Side-chain replacements in a minibinder against a RutC family protein

The starting design is a 67-residue minibinder that sets its strands and loops against a RutC family protein from Dikarya.

Target sequence: MSKAGNTVYIAGMRGIYPSNDTLAPVGIDRIRQAYANMIQLAELAGTDRFSAVRLVVYTTDMYRYRPLCNQAQTEFWGNDPNRHPPRTIIEVQRLKDDDIVEVEGTFLAP

Starting design: DVSVTISENSVTLSIDGSQLFASMKEGNKVIIFTLLQNKKIREKLEKEIEEYVKKNYPDIEVIFKSP

Folding the sequences together gives this model.
Amino acid sequence: MSKAGNTVYIAGMRGIYPSNDTLAPVGIDRIRQAYANMIQLAELAGTDRFSAVRLVVYTTDMYRYRPLCNQAQTEFWGNDPNRHPPRTIIEVQRLKDDDIVEVEGTFLAP
Amino acid sequence: DVSVTISENSVTLSIDGSQLFASMKEGNKVIIFTLLQNKKIREKLEKEIEEYVKKNYPDIEVIFKSP
């Protein structure tokens, strides 16, 4: 069977609170918020976190922040690695406003 | 500081500033989803997106949705 579906592209999400446009505190709270923003936008578009076909995570400090990204992903997708979307995580020299993480995702929508 | 790239089955949106947006393409329609609650900033960005798309992709209709 062949399918052509709509694809939702969520550009790199920062850990910004939607209510006031301010960044969550550096560390796990900011990383949680970045993932939450991506997932909430996917849900608005009629898809969900389990329909993610690709994540790209950008960080300015792989050693410090990759474990926190792993923690957040476990919180959002659970402990079964088969339920996690494929991910590339990359260390970059600098992100906008000296931020620590951006999370980008591609989702299939019905 | 807005750019939009549209292909057959996809749309990529780049916004300098708040990154509380997502996009989806359905045929000749592009649906832009936002979590941004600040109305003035949201309306400014929506206008910029509409103008960009009208100029560069005149056959595409843009629709905005929020919670």
């Amino acid at each position: 069977m062949s399918k052509a579906g709509n694809t939702v592209y969520i550009a790199g999400m920062r850990g910004i609170y939607p209510s006031n446009d301010t960044l969550a505190p550096v560390g796990i709270d900011r990383i949680r918020q970045a993932y939450a923003n991506m997932i909430q936008l996917a849900e608005l578009a009629g898809t969900d976190r389990f329909s993610a076909v690709r994540l790209v995570v950008y960080t300015t400090d792989m050693y410090r922040y990759r474990p926190l990204c792993n923690q957040a992903q476990t919180e959002f997708w659970g402990n079964d690695p088969n339920r996690h979307p494929p991910r590339t995580i990359i260390e970059v020299q600098r992100l906008k406003d000296d931020d620590i993480v951006e999370v980008e995702g591609t989702f299939l929508a019905p | 500081d807005v750019s939009v790239t549209i292909s057959e089955n996809s749309v990529t949106l780049s916004i300098d500033g708040s990154q509380l947006f997502a996009s989806m393409k359905e045929g000749n329609k592009v649906i832009i989803f936002t979590l941004l609650q600040n109305k003035k900033i949201r309306e400014k960005l929506e206008k910029e997106i509409e103008e960009y798309v009208k100029k560069n992709y005149p056959d595409i209709e843009v629709i905005f949705k929020s919670p």

The binder's third strand lies beside a target strand, with a backbone hydrogen bond from binder Ser23 to target Tyr9. On either side, binder Ala22 rests on target Ile10 and Leu41, and binder Met24 on target Asn6 and Val8. Binder Phe33, Leu35 and Pro67 cover a helical surface running from target Asn37 to Ala45, while binder Leu20 and Gln37 meet the target loop around Pro18.

All structures and binding outcomes here are computational estimates, and none has been measured. Each mutant is made from, and compared with, the working design, the best binder so far. Replacements are always in the binder.

What does Ser18 to Gly do?

Result: It is predicted to be neutral, and the working design stays. This loop serine only grazes target Asp21, so little seems to be lost when glycine gives up the contact.

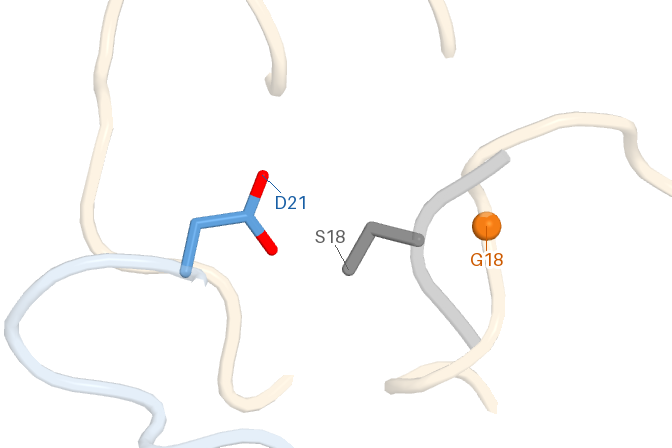
Ser18 to Gly near target Asp21, with the old side chain in gray, the new in orange and target residues in blue. Throughout, dashed lines are the polar contacts of just the one model drawn; the text goes by what most predictions agree on, which may be fewer bonds.

How does a mutant with Leu20 to Val, Leu36 to Asp and Gln37 to Lys fare?

Result: It scores below the working design and cannot be placed reliably. Valine may fall short of target Ile16, Pro18 and Asn37, which Leu20 reaches, and the new aspartate may repel target Asp21.

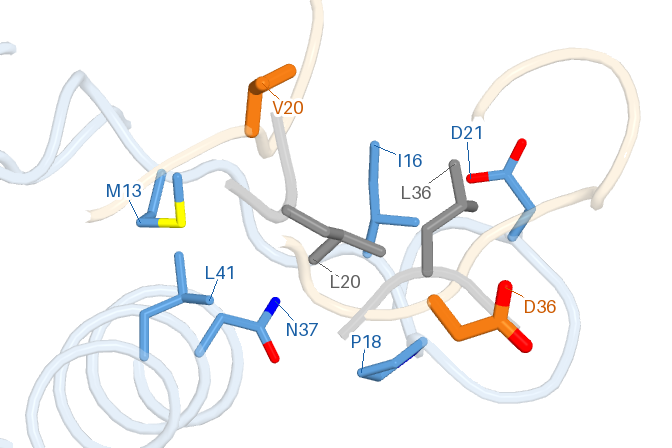
Leu20 to Val and Leu36 to Asp, with target Ile16, Pro18, Asp21 and Asn37.

What follows from Phe21 to Ile, Glu26 to Gly and Phe33 to Ile?

Result: Binding is predicted to be worse, and the pose becomes uncertain. Of these three strand residues, only Phe33 has substantial contact, with target Leu44 and Ala45, so losing its ring is a plausible cause.

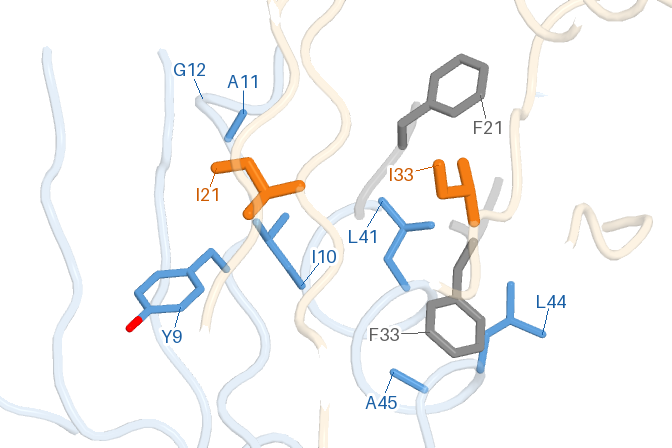
Phe21 to Ile and Phe33 to Ile laid onto the earlier pose, with target Ile10, Leu41, Leu44 and Ala45.

How do Gln19 to Leu, Ser23 to Gln and Gln37 to Thr affect the design?

Result: Together they are predicted to be deleterious. The original residues meet target Arg14, Tyr9 and the Pro18 loop respectively, but without a dependable model of the new complex, the cause stays open.

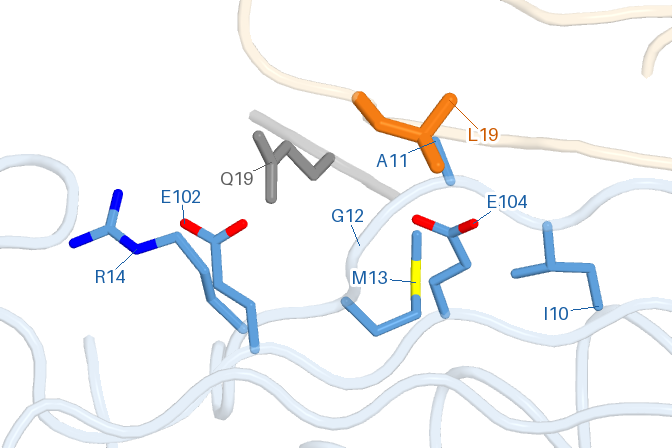
Gln19 to Leu laid onto the earlier pose, with target Gly12, Met13 and Arg14.

What about Phe21 to Trp, Thr34 to Asn and Ile41 to Val?

Result: The mutant scores level with the working design and is not kept. Binder positions 21 and 34 still only brush target Leu41 and nearby residues, and binder position 41, in the first helix, still lacks a steady partner.

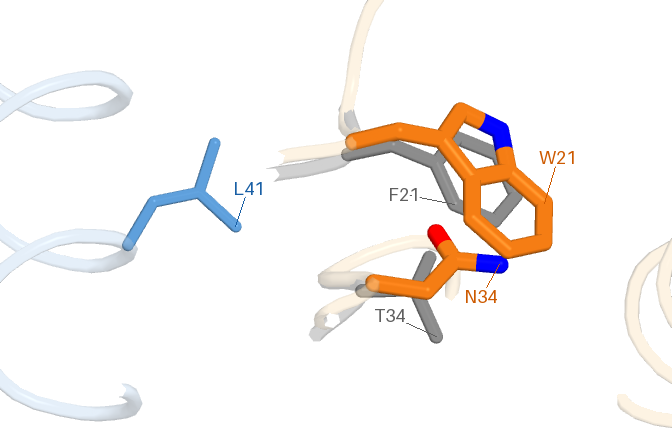
Phe21 to Trp and Thr34 to Asn beside target Leu41.

What is the effect of Ser23 to Met, Gln37 to Met and Asn38 to Arg?

Result: The set is predicted to be neutral and is not carried forward. The methionines preserve the backbone bond to target Tyr9 and the packing against target Pro18 and Ser19. Arg38 newly meets target Asn20 and forms a salt bridge with target Asp21, but the added contacts bring no evident gain.

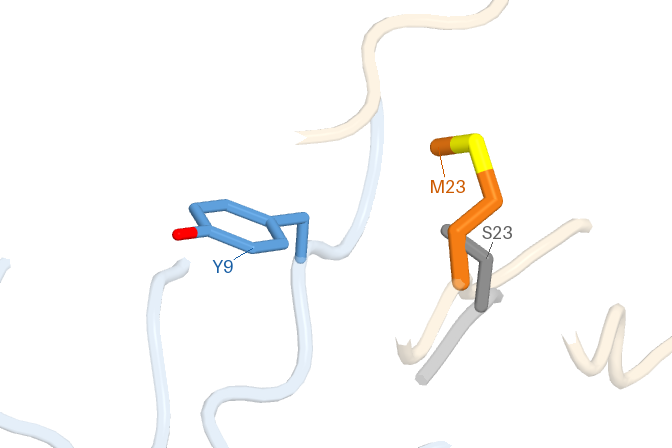
Ser23 to Met beside target Tyr9.

Where do Met24 to Ile, Glu26 to Ile and Phe33 to Leu leave the binder?

Result: It scores below the working design, with no trustworthy pose. Met24 lies against target Asn6 and Val8, and Phe33 against the target helix. Their replacements are also hydrophobic, which suggests that shape matters too.

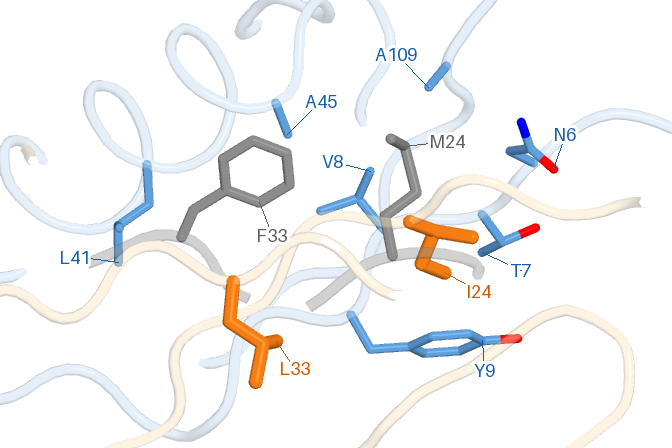
Met24 to Ile and Phe33 to Leu laid onto the earlier pose, with target Asn6, Val8, Leu41 and Ala45.

What happens with Ser10 to Asn, Phe33 to Arg and Ile41 to Val?

Result: This mutant is predicted to bind worse, and its placement is unresolved. Charged arginine probably suits target Leu44 and Ala45 less than a phenyl ring does, though disturbing Ser10 against target Tyr9 could also contribute.

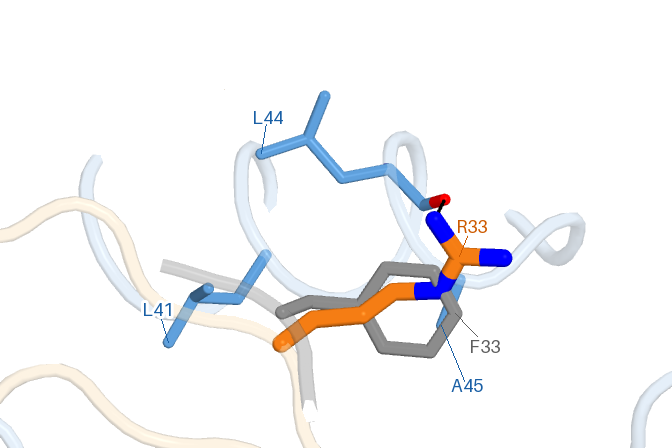
Phe33 to Arg, with target Leu41, Leu44 and Ala45.

What does Ile41 to Lys do?

Result: It is predicted to be beneficial and joins the working design. Isoleucine has no steady contact here, whereas the long, positive lysine reaches from the binder's helix to form a salt bridge with target Asp21. Binder Leu36 also settles against that aspartate. This replacement stands alone, so the gain is its own, probably through the charge pairing.

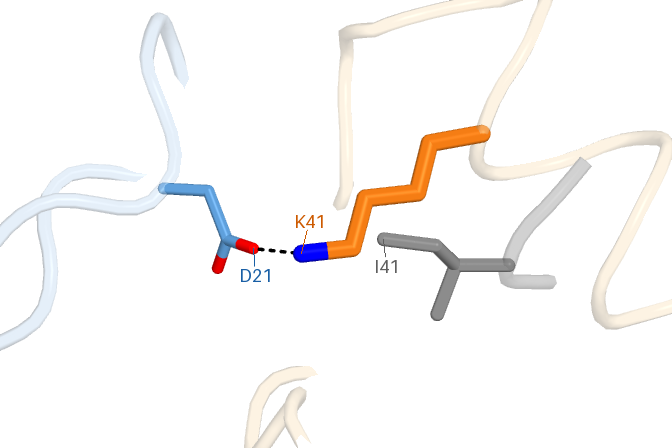
Ile41 to Lys beside target Asp21.

How does the design respond to Val11 to Ala, Ser18 to Gly and Asn38 to Ile?

Result: The mutant scores above the working design and takes its place. Asn38 only skims target Pro18, while Ile38 lies against target Asn20 and Asp21. Ala11 and Gly18 have no steady contacts, and Gly18 was neutral alone, so the new loop packing is a likely but unproven explanation.

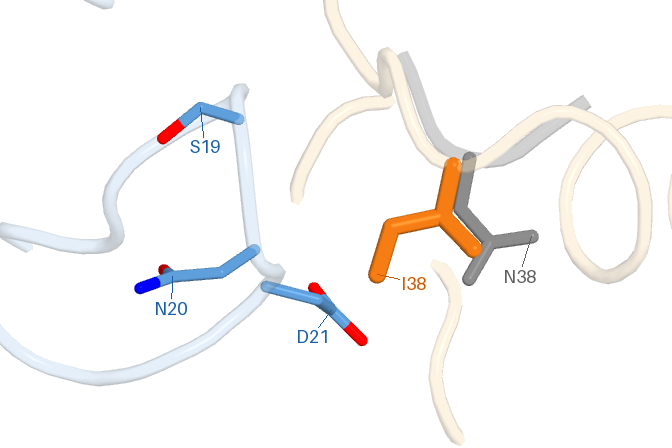
Asn38 to Ile, with target Ser19, Asn20 and Asp21.

What comes of Asn9 to Thr, Leu35 to Val and Leu36 to Arg?

Result: Predicted binding is worse. The shorter Val35 loses target Asn37, and binder Leu20 loses target Pro18. Salt bridges appear from Arg36 to target Asp21 and from binder Asp16 to target Lys96, but they apparently do not offset the looser packing.

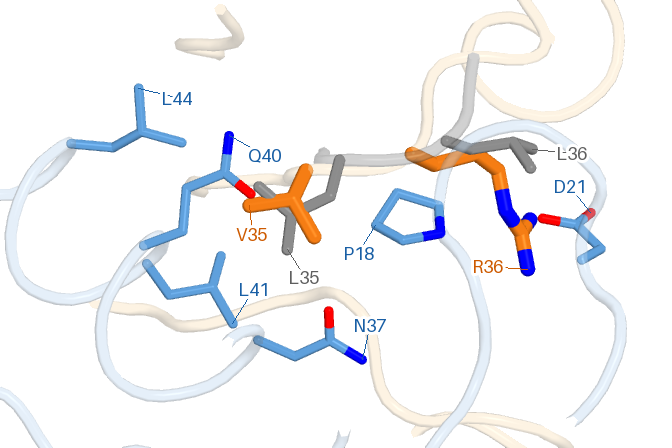
Leu35 to Val and Leu36 to Arg, with target Pro18, Asp21, Asn37 and Leu41.

How does a mutant with Ala11 to Leu, Ser23 to Trp and Gln37 to Lys compare?

Result: It scores far below the working design. The contacts do not explain this: Trp23 gains a backbone bond and packing at target Tyr9, Lys37 keeps the contacts with target Pro18 and Ser19, and binder position 11 stays off the interface.

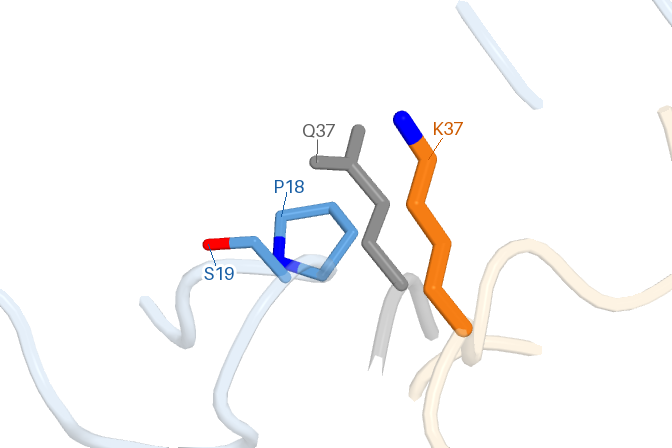
Gln37 to Lys beside target Pro18 and Ser19.

What do Phe33 to Tyr, Gln37 to Glu and Ile38 to Asn do together?

Result: They are predicted to be deleterious. Tyr33 still covers target Leu44 and Ala45, but Glu37 loses a backbone hydrogen bond to target Pro18, and Asn38 lets go of target Asn20 and Asp21. A reduced hold on this target loop may be responsible.

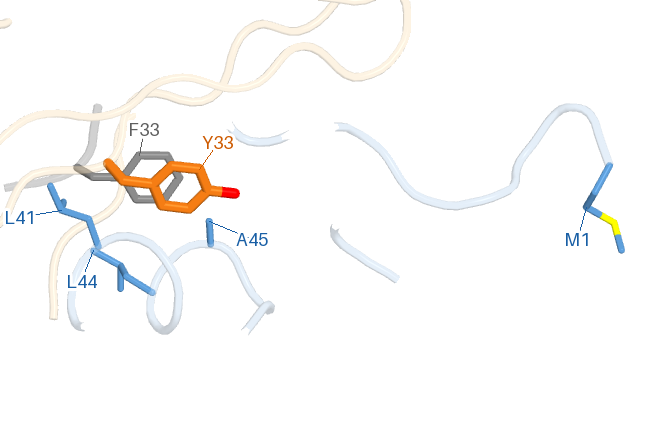
Phe33 to Tyr, with target Leu41, Leu44 and Ala45.

What is the outcome of Gln19 to Lys, Lys25 to Arg and Lys41 to Ile?

Result: The mutant is predicted to bind worse. Binder position 19 gives up a hydrogen bond to target Arg14 and contact with target Ile16, while Arg25 only grazes target Asn6. The salt bridge to target Asp21 moves from Lys41 to Lys19, suggesting that it matters where the charge comes from.

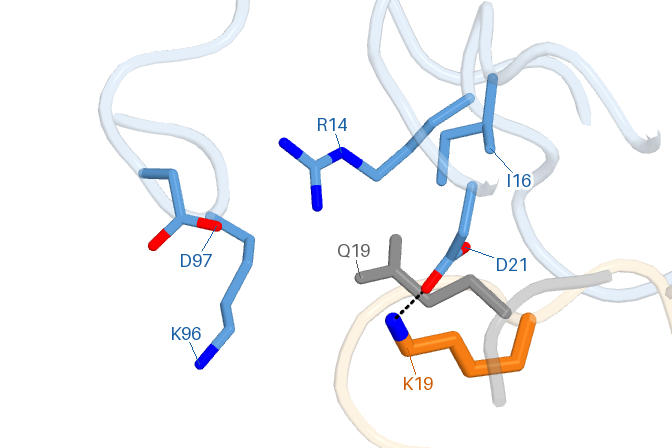
Gln19 to Lys, with target Arg14, Ile16 and Asp21.

How does Ile6 to Val fare?

Result: It scores about the same as the working design and is not kept. Neither side chain at this position in the first strand has steady contact with the target.

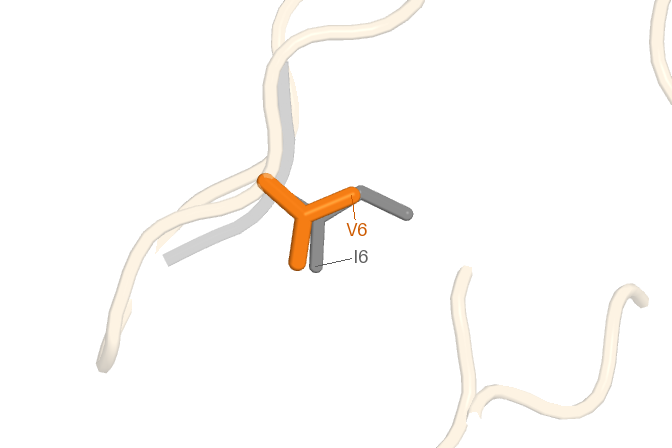
Ile6 to Val, with no target residue close enough to draw.

What follows from Asn9 to Ile, Ala22 to Ser and Ser23 to Asn?

Result: The combination is predicted to be strongly deleterious, and no reliable pose emerges. Only Ala22 among the three has a steady contact in the working design, with target Leu41. A hydroxyl may be unwelcome against that hydrophobic side chain, though its effect is not isolated.

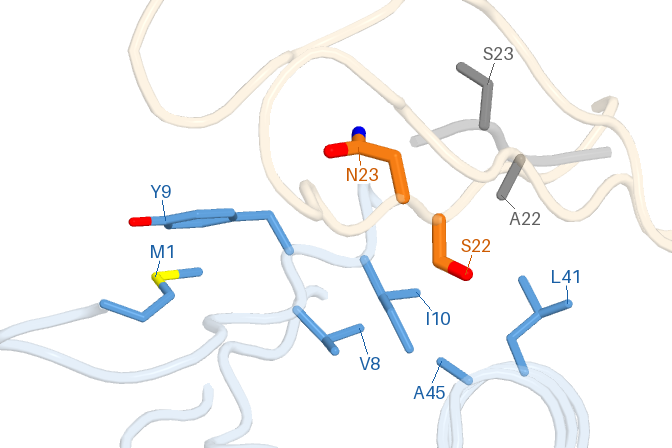
Ala22 to Ser and Ser23 to Asn, with target Tyr9, Ile10 and Leu41.

What about Gln19 to Lys, Phe33 to His and Lys65 to Leu?

Result: This mutant scores far below the working design. Lys19 loses target Arg14 and Ile16, and Leu65 loses a faint contact with target Leu44. His33 stays on target Leu44 and Ala45, even adding a hydrogen bond to the former's backbone, but its polar ring may suit that patch poorly.

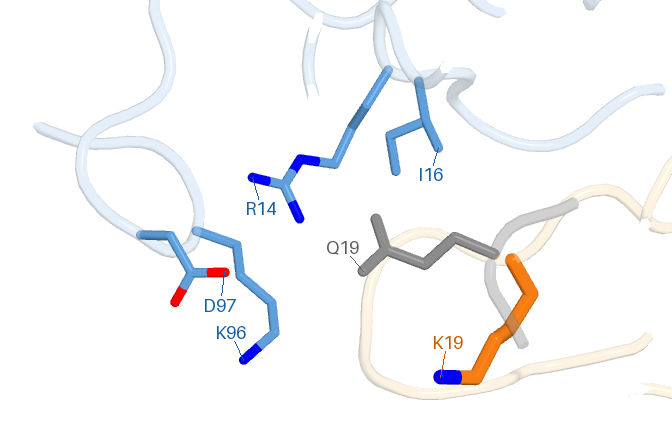
Gln19 to Lys, with target Arg14, Ile16, Lys96 and Asp97.

What is the effect of Leu35 to Phe?

Result: Binding is predicted to be far worse. Phenylalanine keeps leucine's contacts with target Pro18, Asn37, Gln40 and Leu41 and adds target Leu44, so no lost contact explains the drop. The rigid ring may fit badly between the target's loop and helix.

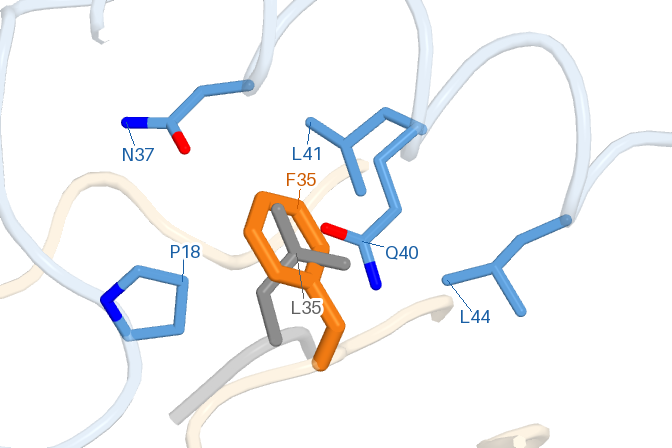
Leu35 to Phe, with target Pro18, Asn37, Gln40, Leu41 and Leu44.

How do Val4 to Ile, Thr12 to Lys and Gln19 to Gly affect the design?

Result: The mutant scores above the working design and replaces it. Lys12 newly rests on target Tyr9, Ile4 stays off the interface, and Gly19 trades target Arg14 and Ile16 for a light touch on target Gly12. The binder's third strand regains its backbone bond to target Tyr9 and its packing on target Val8 and Ile10. Glycine's flexibility or lysine's reach may help seat that strand, but the three replacements cannot be separated.

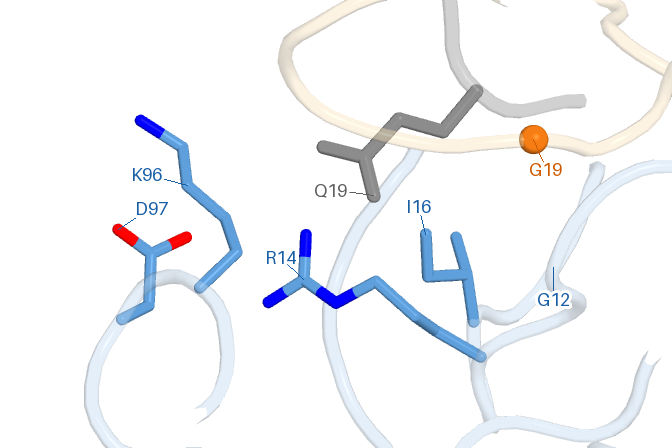
Gln19 to Gly, with target Gly12, Arg14 and Ile16.

That mutant is the best design overall: DVSITISENSAKLSIDGGGLFASMKEGNKVIIFTLLQIKKKREKLEKEIEEYVKKNYPDIEVIFKSP

It carries Val4 to Ile, Val11 to Ala, Thr12 to Lys, Ser18 to Gly, Gln19 to Gly, Asn38 to Ile and Ile41 to Lys. It is predicted to bind far better than the starting design, and its interface is modelled with confidence.

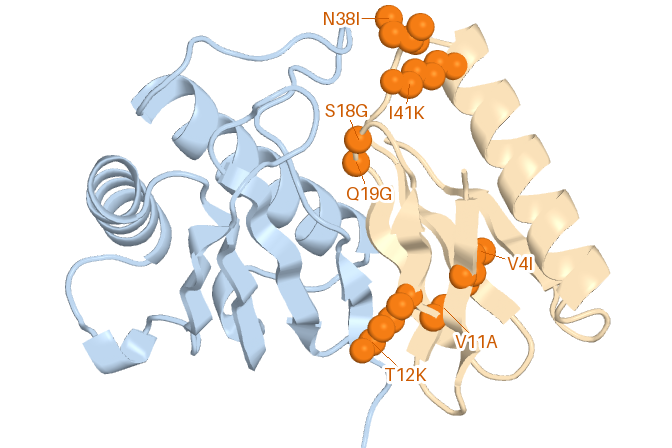
The final complex, with the target in pale blue, the binder in pale orange and side chains that differ from the start as orange spheres.

Against the target's helix and its surroundings, the predictions favor hydrophobic side chains of particular shapes: binder Leu20, a small Ala22, Phe33 and Leu35, with Pro67 alongside. The evidence is clearest for Leu35, where phenylalanine alone is strongly deleterious. Every mutant that replaces Phe33 also scores lower, although each has other replacements.

Along the target's strand, they favor backbone pairing from binder Ser23 to target Tyr9 and from binder Asn9 to target Thr7, with binder Met24 on target Val8 and binder Lys12 on target Tyr9. At the target's loop, they favor a positive lysine at binder position 41 facing target Asp21, the one gain traced to a single replacement. Binder Leu36 and Ile38 supply nonpolar packing nearby, and the backbone of binder Gln37 bonds to target Pro18.

The predictions argue against resizing binder Leu35 and, less certainly, against shortening Leu20, putting polar groups at binder positions 22 or 33, or choosing leucine or lysine over glycine at binder position 19. They also give little reason to chase extra contacts for their own sake, since several mutants add a salt bridge or hydrogen bond and score no better.